Side-chain preferences of a minibinder against a Burkholderiaceae response regulatory domain

The binder covered a largely nonpolar helical face of its target, together with neighbouring loops that offered acidic side chains, a lysine and exposed backbone groups. The target was a response regulatory domain-containing protein from Burkholderiaceae, and the sequence used may represent one domain of it.

Target sequence: MPRLEKQLQDQRVMVVEDDYLVALALSSLLEEAGASVVGPISRAQEAVTLIEEGKEHIDAAILDVDLNGEKSYAVADALASRRIRFVFATGYGADAVAQPYRHYPRCQKPFDHQALFRALMAQGN

Starting minibinder, 63 residues: SEHLVDKGFTALERLRQKKQAGRPLTARDREVIRQAAARLRRYTKGTPLQQPARDLIRAVMSN

Backbone model:
Amino acid sequence: MPRLEKQLQDQRVMVVEDDYLVALALSSLLEEAGASVVGPISRAQEAVTLIEEGKEHIDAAILDVDLNGEKSYAVADALASRRIRFVFATGYGADAVAQPYRHYPRCQKPFDHQALFRALMAQGN
Amino acid sequence: SEHLVDKGFTALERLRQKKQAGRPLTARDREVIRQAAARLRRYTKGTPLQQPARDLIRAVMSN
């Protein structure tokens, strides 16, 4: 069976998502594209700590906007300060993204996986 | 809750997309599908989302 294009080959992608079924499904897509998953991590504080410690190399990140009722903006700030590219992923009931964060890429509800991968890579590696 | 239902739809939709891209589903993928389907069947029963949930589950589980 032919292999899918390895669009994310050797990329280390952090996944920040509070629902473990979504986290595993997303990890499966990323791994098929050749990525290694950092996490998945369900808590904003844990993600920030891992980013700020700098012990793991992170090429890109996918952030759910809503982590168990809290917004993931602190994670976005930590990633931006380290110049790590990321995309906000929103569910079917997408919450409004606060105005200071609206300039970051967003991927609404599962578009096909190609749209997600393009959003991750389009930020200029 | 609505959050759990939304996440259930999201998980299944991502694996539907993997399947439609021609990639084989792994054993881990199939377990995620089973659990997400069980969640949706439980929490959409008797609501307007019941039929959309059934349709998505069928699409993901069909060969």

Computation supplied both the structures and the verdicts on whether binding rose, fell or held, and nothing was measured. Each trial applied one or more swaps to the template, meaning the best design up to that point. In the starting complex, the binder's first helix ran across the target helix and loops, while its second helix lay along the stretch from target D19 to E31.

1. The swap was R to Y at position 28, in the binder's second helix. Predicted binding strength seemed far lower than for the template. Binder R28 had formed a salt bridge with target E31, whereas the tyrosine variant could not be placed reliably on the target. Removal of the positive charge may have been responsible, as may the arrival of a rigid ring where a flexible chain had been. The starting design remained the template.

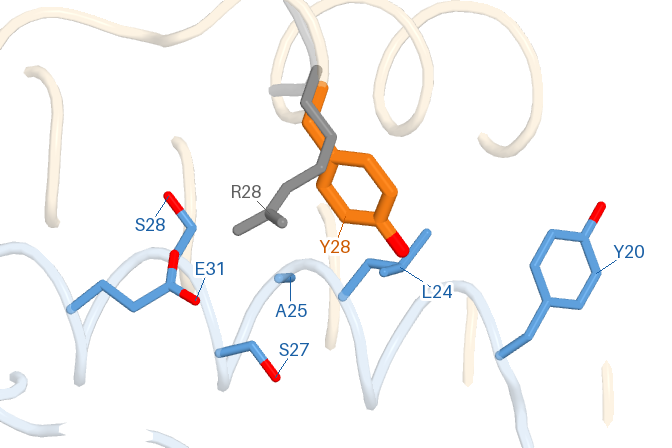
R to Y at position 28, overlaid on the earlier design's pose near target L24, S28 and E31, with the old side chain gray, the new one orange and target residues blue. Each close-up shows one of several predicted models, with close polar atoms joined by dashes; a bond that most other predictions lack is treated as absent in the text.

2. D to R at position 6, in the first helix, probably lowered affinity sharply, according to the model. Binder D6 had rested against target G91 and Y92 and hydrogen-bonded to the Y92 backbone. No dependable arrangement emerged for the variant. A short carboxylate is well suited to accepting hydrogen bonds from a loop backbone, a role that the long, positive arginine presumably could not fill. The swap was dropped.

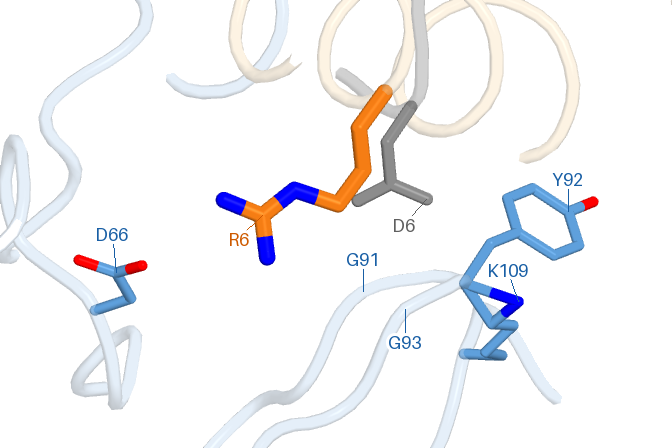
D to R at position 6, overlaid on the earlier design's pose beside target G91, Y92 and G93.

3. The variant with R to A at position 23, in the loop between the binder's first and second helices, was expected to bind much more strongly than the template. Binder R23 had formed a salt bridge with target E32 but also lay close to the like charge of target K6. Alanine still touched E32, and binder R14 gained a hydrogen bond to the backbone of target F111. Relief of charge repulsion may have outweighed the lost salt bridge, since exposed ion pairs often contribute little. This variant became the template.

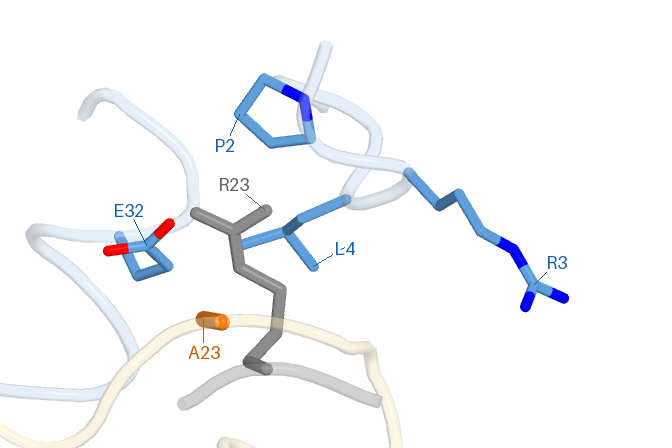
R to A at position 23, with target R3, L4 and E32.

4. The swaps were L to I at position 15, A to R at position 23 and Q to A at position 35. For predicted binding, the set was strongly detrimental. In the template, first-helix L15 had touched target A25, loop residue A23 had touched target E32, and second-helix Q35 had lain against target Y20 and L21, hydrogen-bonding to Y20. The variant's placement was too uncertain to show new contacts. Restoring arginine reversed trial 3 and plausibly contributed, but the other swaps could not be assessed separately. None was kept.

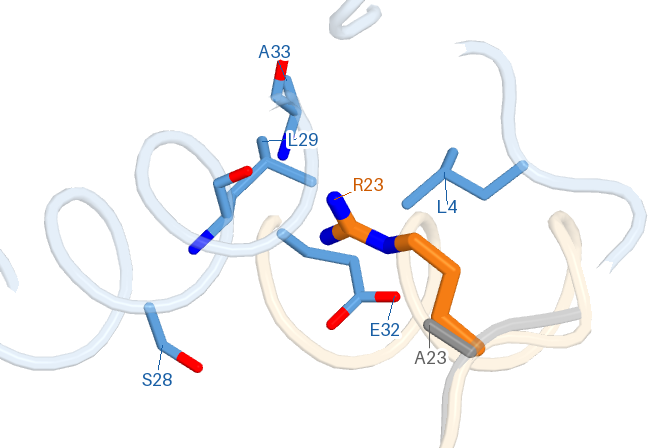
A to R at position 23, overlaid on the earlier design's pose near target L4, L29 and E32.

5. With D to S at position 29, in the second helix, computed binding strength appeared far below that of the template. Binder D29 had hydrogen-bonded to target S28, and the serine variant yielded no trustworthy complex. Serine can also form hydrogen bonds, but it is shorter and uncharged, so it may have failed to reach or hold the target hydroxyl. Aspartate was retained.

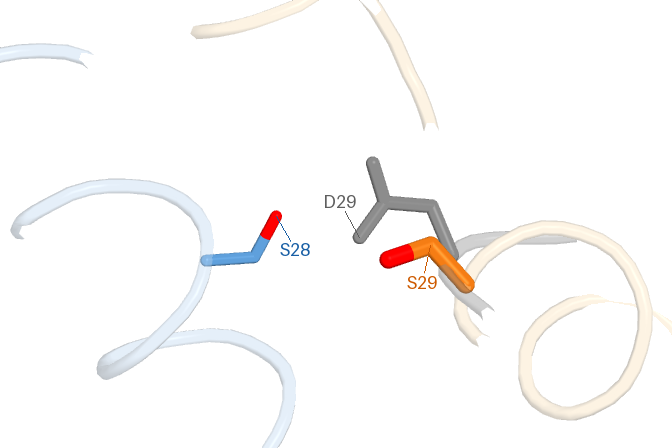
D to S at position 29, overlaid on the earlier design's pose opposite target S28.

6. Per the model, R to Y at position 14, in the first helix, probably raised affinity. Binder R14 had contacted target A25 and F111 and hydrogen-bonded to the F111 backbone. Tyrosine gave up that bond but settled against target V22, A25, L26 and F111, while binder Q17 gained a hydrogen bond to target H113. This nonpolar patch apparently suited an aromatic ring better than a charged side chain, which is costly to remove from water. Y14 joined A23 in the template.

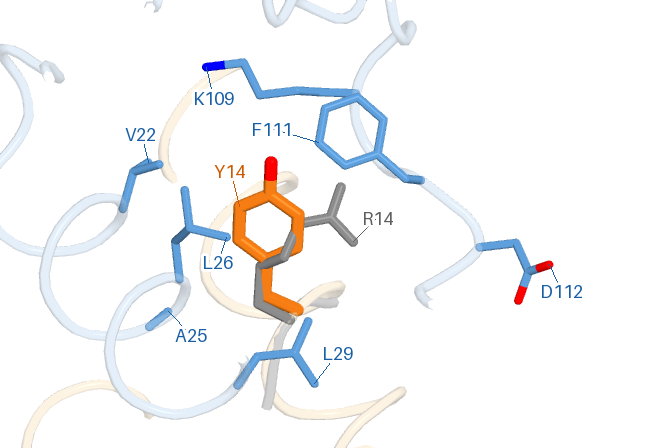
R to Y at position 14, with target V22, A25, L26 and F111.

7. A variant combining A to E at position 11, Q to M at position 17 and P to H at position 24 was predicted to bind much more weakly than the template. On the first helix, A11 had sat against target L21 and V22, and Q17 had hydrogen-bonded to target H113 and to the backbone of F111 and H113. Binder loop residue P24 had only grazed target E32. With no reliable structure for the variant, the cause stayed open: a charge facing nonpolar residues, lost hydrogen bonds and a loosened loop were all plausible. The template was unchanged.

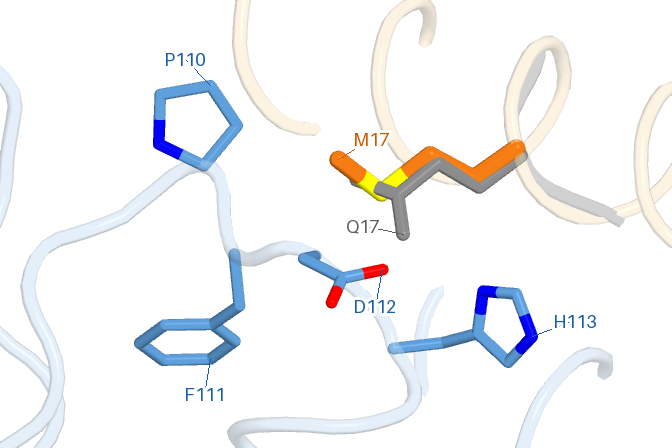
Q to M at position 17, overlaid on the earlier design's pose beside target F111, D112 and H113.

8. The swaps were E to D at position 13 and Q to D at position 17, both in the first helix, and Q to M at position 35, in the second. In terms of modelled binding, the combination was beneficial. Binder E13 had touched target P110, whereas the shorter D13 formed a salt bridge with target K109. Binder D17 lost the glutamine's hydrogen bond to the target F111 backbone but kept those to the backbone and side chain of H113. Binder M35 lay against target L21, as glutamine had. Elsewhere, binder D6 gained contact with target G91 and hydrogen bonds to the backbone of Y92 and G93, while binder T10 lost contact with target K109. The gain could not be assigned to any one swap from this trial, and all three were carried forward.

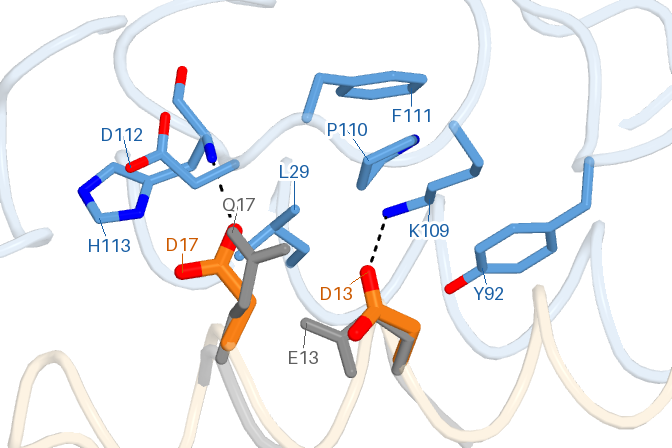
Q to D at position 17 and E to D at position 13, with target K109, P110, D112 and H113.

9. For V to K at position 32, in the second helix, predicted binding seemed far weaker than for the template. Binder V32 had nestled against target L21 and L24, and the lysine variant had no well-defined position on the target. A long, charged side chain was probably a poor match for leucines that had accommodated a compact, nonpolar one. Valine stayed.

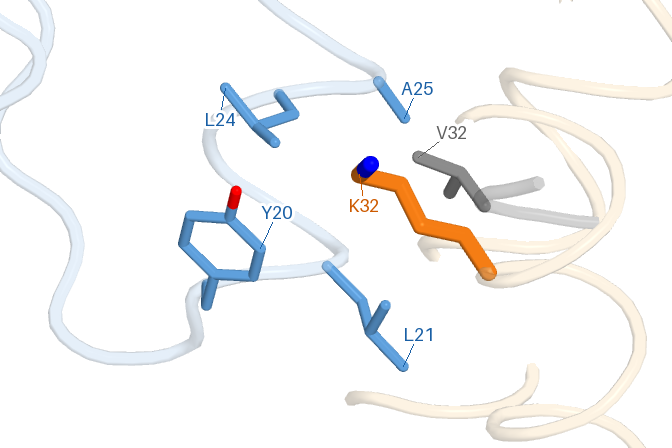
V to K at position 32, with target Y20, L21, L24 and A25.

10. Together, D to F at position 17, A to R at position 23 and M to Q at position 35 probably reduced affinity, in the model's estimate. Binder F17 touched target L29, P110 and H113 but lacked the aspartate's hydrogen bonds to H113. Binder R23 regained its salt bridge with target E32, and binder Q35 added a hydrogen bond to target Y20 while staying against L21. Farther away, binder D6 lost its bond to the target G93 backbone. The added polar contacts evidently did not offset the costs, although no single swap could be blamed. The set was discarded.

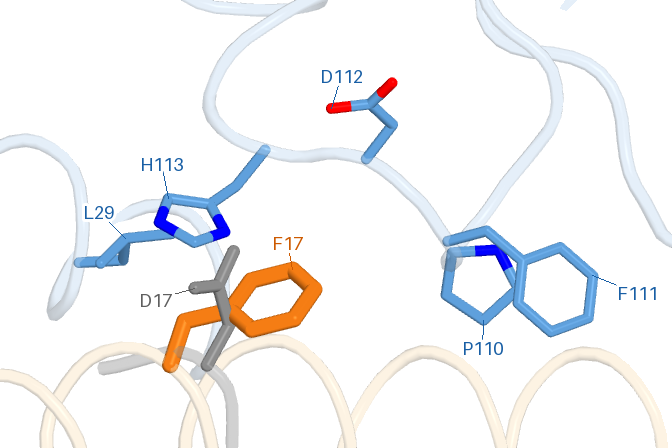
D to F at position 17, with target L29, P110 and H113.

11. The variant with K to N at position 7, in the first helix, was expected to show weaker binding than the template. Binder K7 had formed salt bridges with target E17, D18 and D64. Asparagine preserved contact with target D19 and V22 and hydrogen-bonded to D19, but the salt bridges vanished, and binder D6 lost its hydrogen bonds to the target backbone. The acidic cluster seemed to call for a positive charge on a long side chain. Lysine was retained.

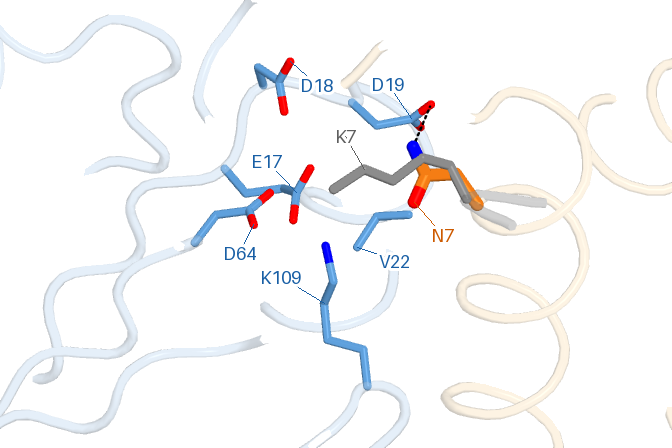
K to N at position 7, with target E17, D18, D19 and D64.

12. As far as computed binding went, D to A at position 13 was detrimental. The salt bridge from binder D13 to target K109 disappeared, and alanine made no persistent contact with the target. Binder R28 regained a salt bridge with target E31, which did not make up the difference. This isolated swap suggested that pairing with K109 was a useful part of the interface, and D13 remained in the template.

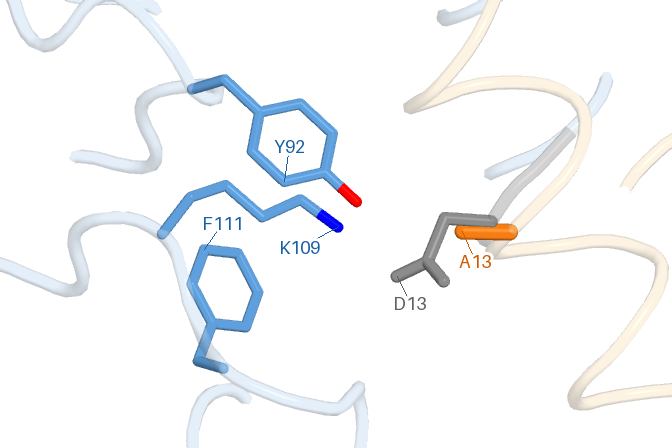
D to A at position 13, with target Y92, K109 and F111.

13. After D to S at position 17, modelled binding strength appeared lower than for the template. Serine kept the hydrogen bonds to the backbone and side chain of target H113 but no longer touched target D112. Binder D6 lost its packing against target G91 and Y92 and its bond to the Y92 backbone, while binder T10 gained a hydrogen bond to target K109. Bonding to H113 was thus apparently not the whole contribution of aspartate, which may also have helped to seat the first helix. The swap was not kept.

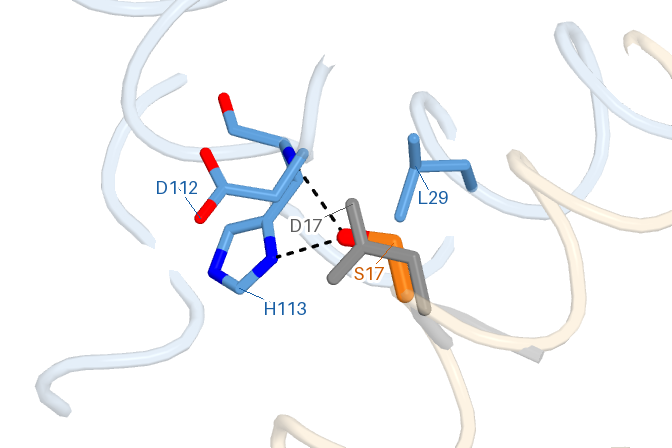
D to S at position 17, with target L29, D112 and H113.

14. The swaps were K to F at position 7, A to K at position 23 and R to N at position 39. According to the model, they probably lowered affinity greatly. In the template, K7 had engaged the target's acidic cluster, A23 had touched target E32, and second-helix R39 had formed a salt bridge with target D19 while lying against L21. No credible complex was obtained for the variant. Removing positive charges opposite the acidic loop was a likely cause, and lysine at position 23 may have revived the repulsion suspected for arginine, but these effects were not separable. The template stood.

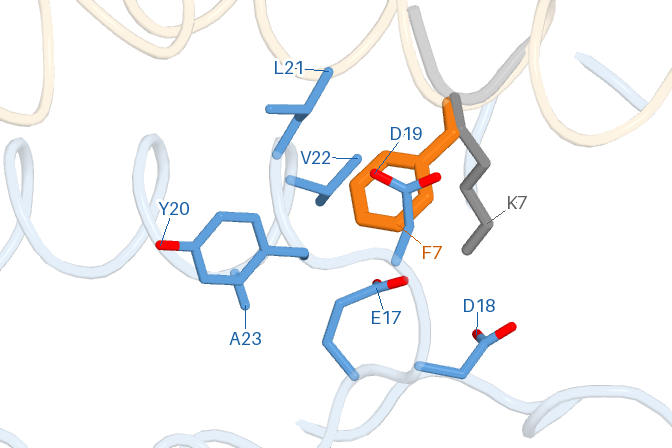
K to F at position 7, overlaid on the earlier design's pose near target E17, D18, D19 and V22.

15. The variant with R to K at position 28 was predicted to bind about on par with the template. In this template, binder R28 only brushed target L24 and lacked its earlier salt bridge with E31. Lysine rested against the same leucine. Read alongside trial 1, the result suggested that either flexible, positive side chain was acceptable, and that the E31 salt bridge alone might not explain the tyrosine result. Arginine was left in place.

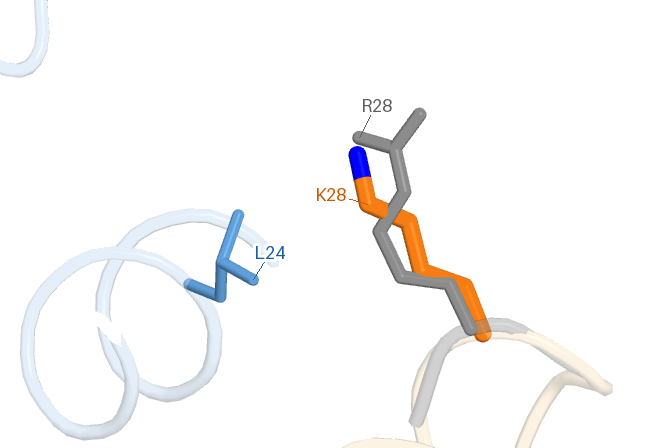
R to K at position 28, with target L24.

16. The swaps were D to I at position 6, L to W at position 15 and M to E at position 35. Their joint effect on predicted binding was detrimental. Binder I6 touched target G91 but could not reproduce the aspartate's hydrogen bonds to the Y92 and G93 backbone. Binder W15 reached target S28 as well as A25, and binder E35 hydrogen-bonded to target Y20 while bringing a charge next to L21. Binder D17 also lost its bond to the target H113 side chain, and binder V32 lost contact with target L21. A cost at position 6 would agree with trial 2, but it was not isolated here. None of these swaps was adopted.

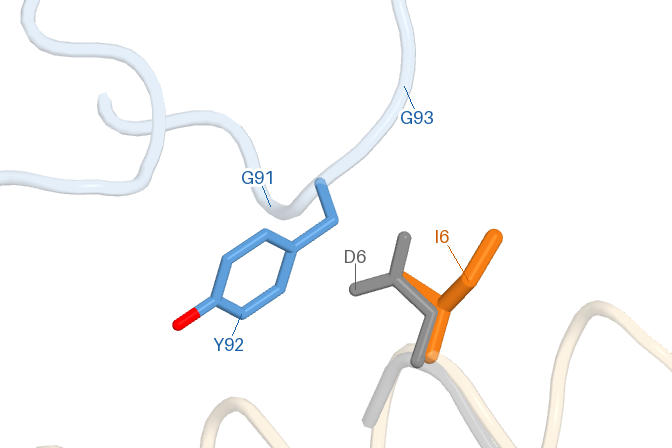
D to I at position 6, with target G91, Y92 and G93.

The highest-ranked design of the series was the variant from trial 8, which was predicted to bind far better than the start and had a confidently modelled interface. It carried E to D at position 13, R to Y at position 14, Q to D at position 17, R to A at position 23 and Q to M at position 35.

Final sequence: SEHLVDKGFTALDYLRDKKQAGAPLTARDREVIRMAAARLRRYTKGTPLQQPARDLIRAVMSN

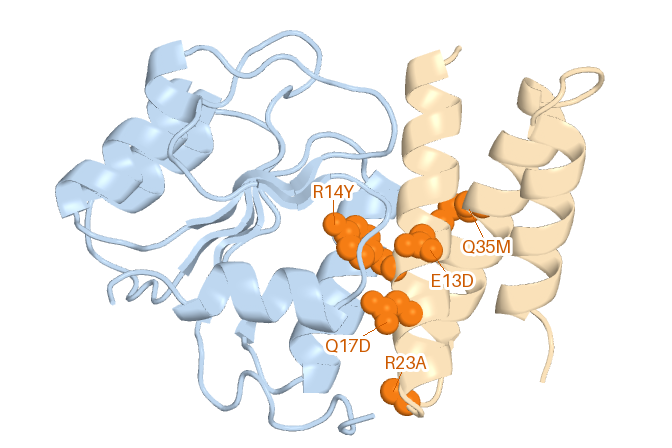
The whole final complex, with the target pale blue, the binder pale orange and the side chains that differ from the start shown as orange spheres.

Overall, the predictions favored nonpolar contact with the target helix, flanked by matched charges and hydrogen bonds. On the first helix, they favored an aromatic ring at position 14 against target V22, A25, L26 and F111, and lysine at position 7 facing target E17, D18 and D64. Aspartate was preferred at position 6 for the target Y92 and G93 backbone, at position 13 for target K109, and at position 17 for target H113. On the second helix, the preferences were aspartate at position 29 for target S28, a compact nonpolar residue at position 32 for target L21 and L24, and arginine or lysine at position 28. Binder M35 and R39 also covered target L21, though neither was tested alone. In the connecting loop, alanine was favored over arginine at position 23.

The predictions disfavored arginine at position 6, lysine at position 32, tyrosine at position 28, loss of the positive charge at position 7, and small neutral replacements for the aspartates at positions 13, 17 and 29. They also suggested that a salt bridge on this surface was best judged with its surroundings, since the one at position 23 came with a like charge nearby and the design ranked much higher without it.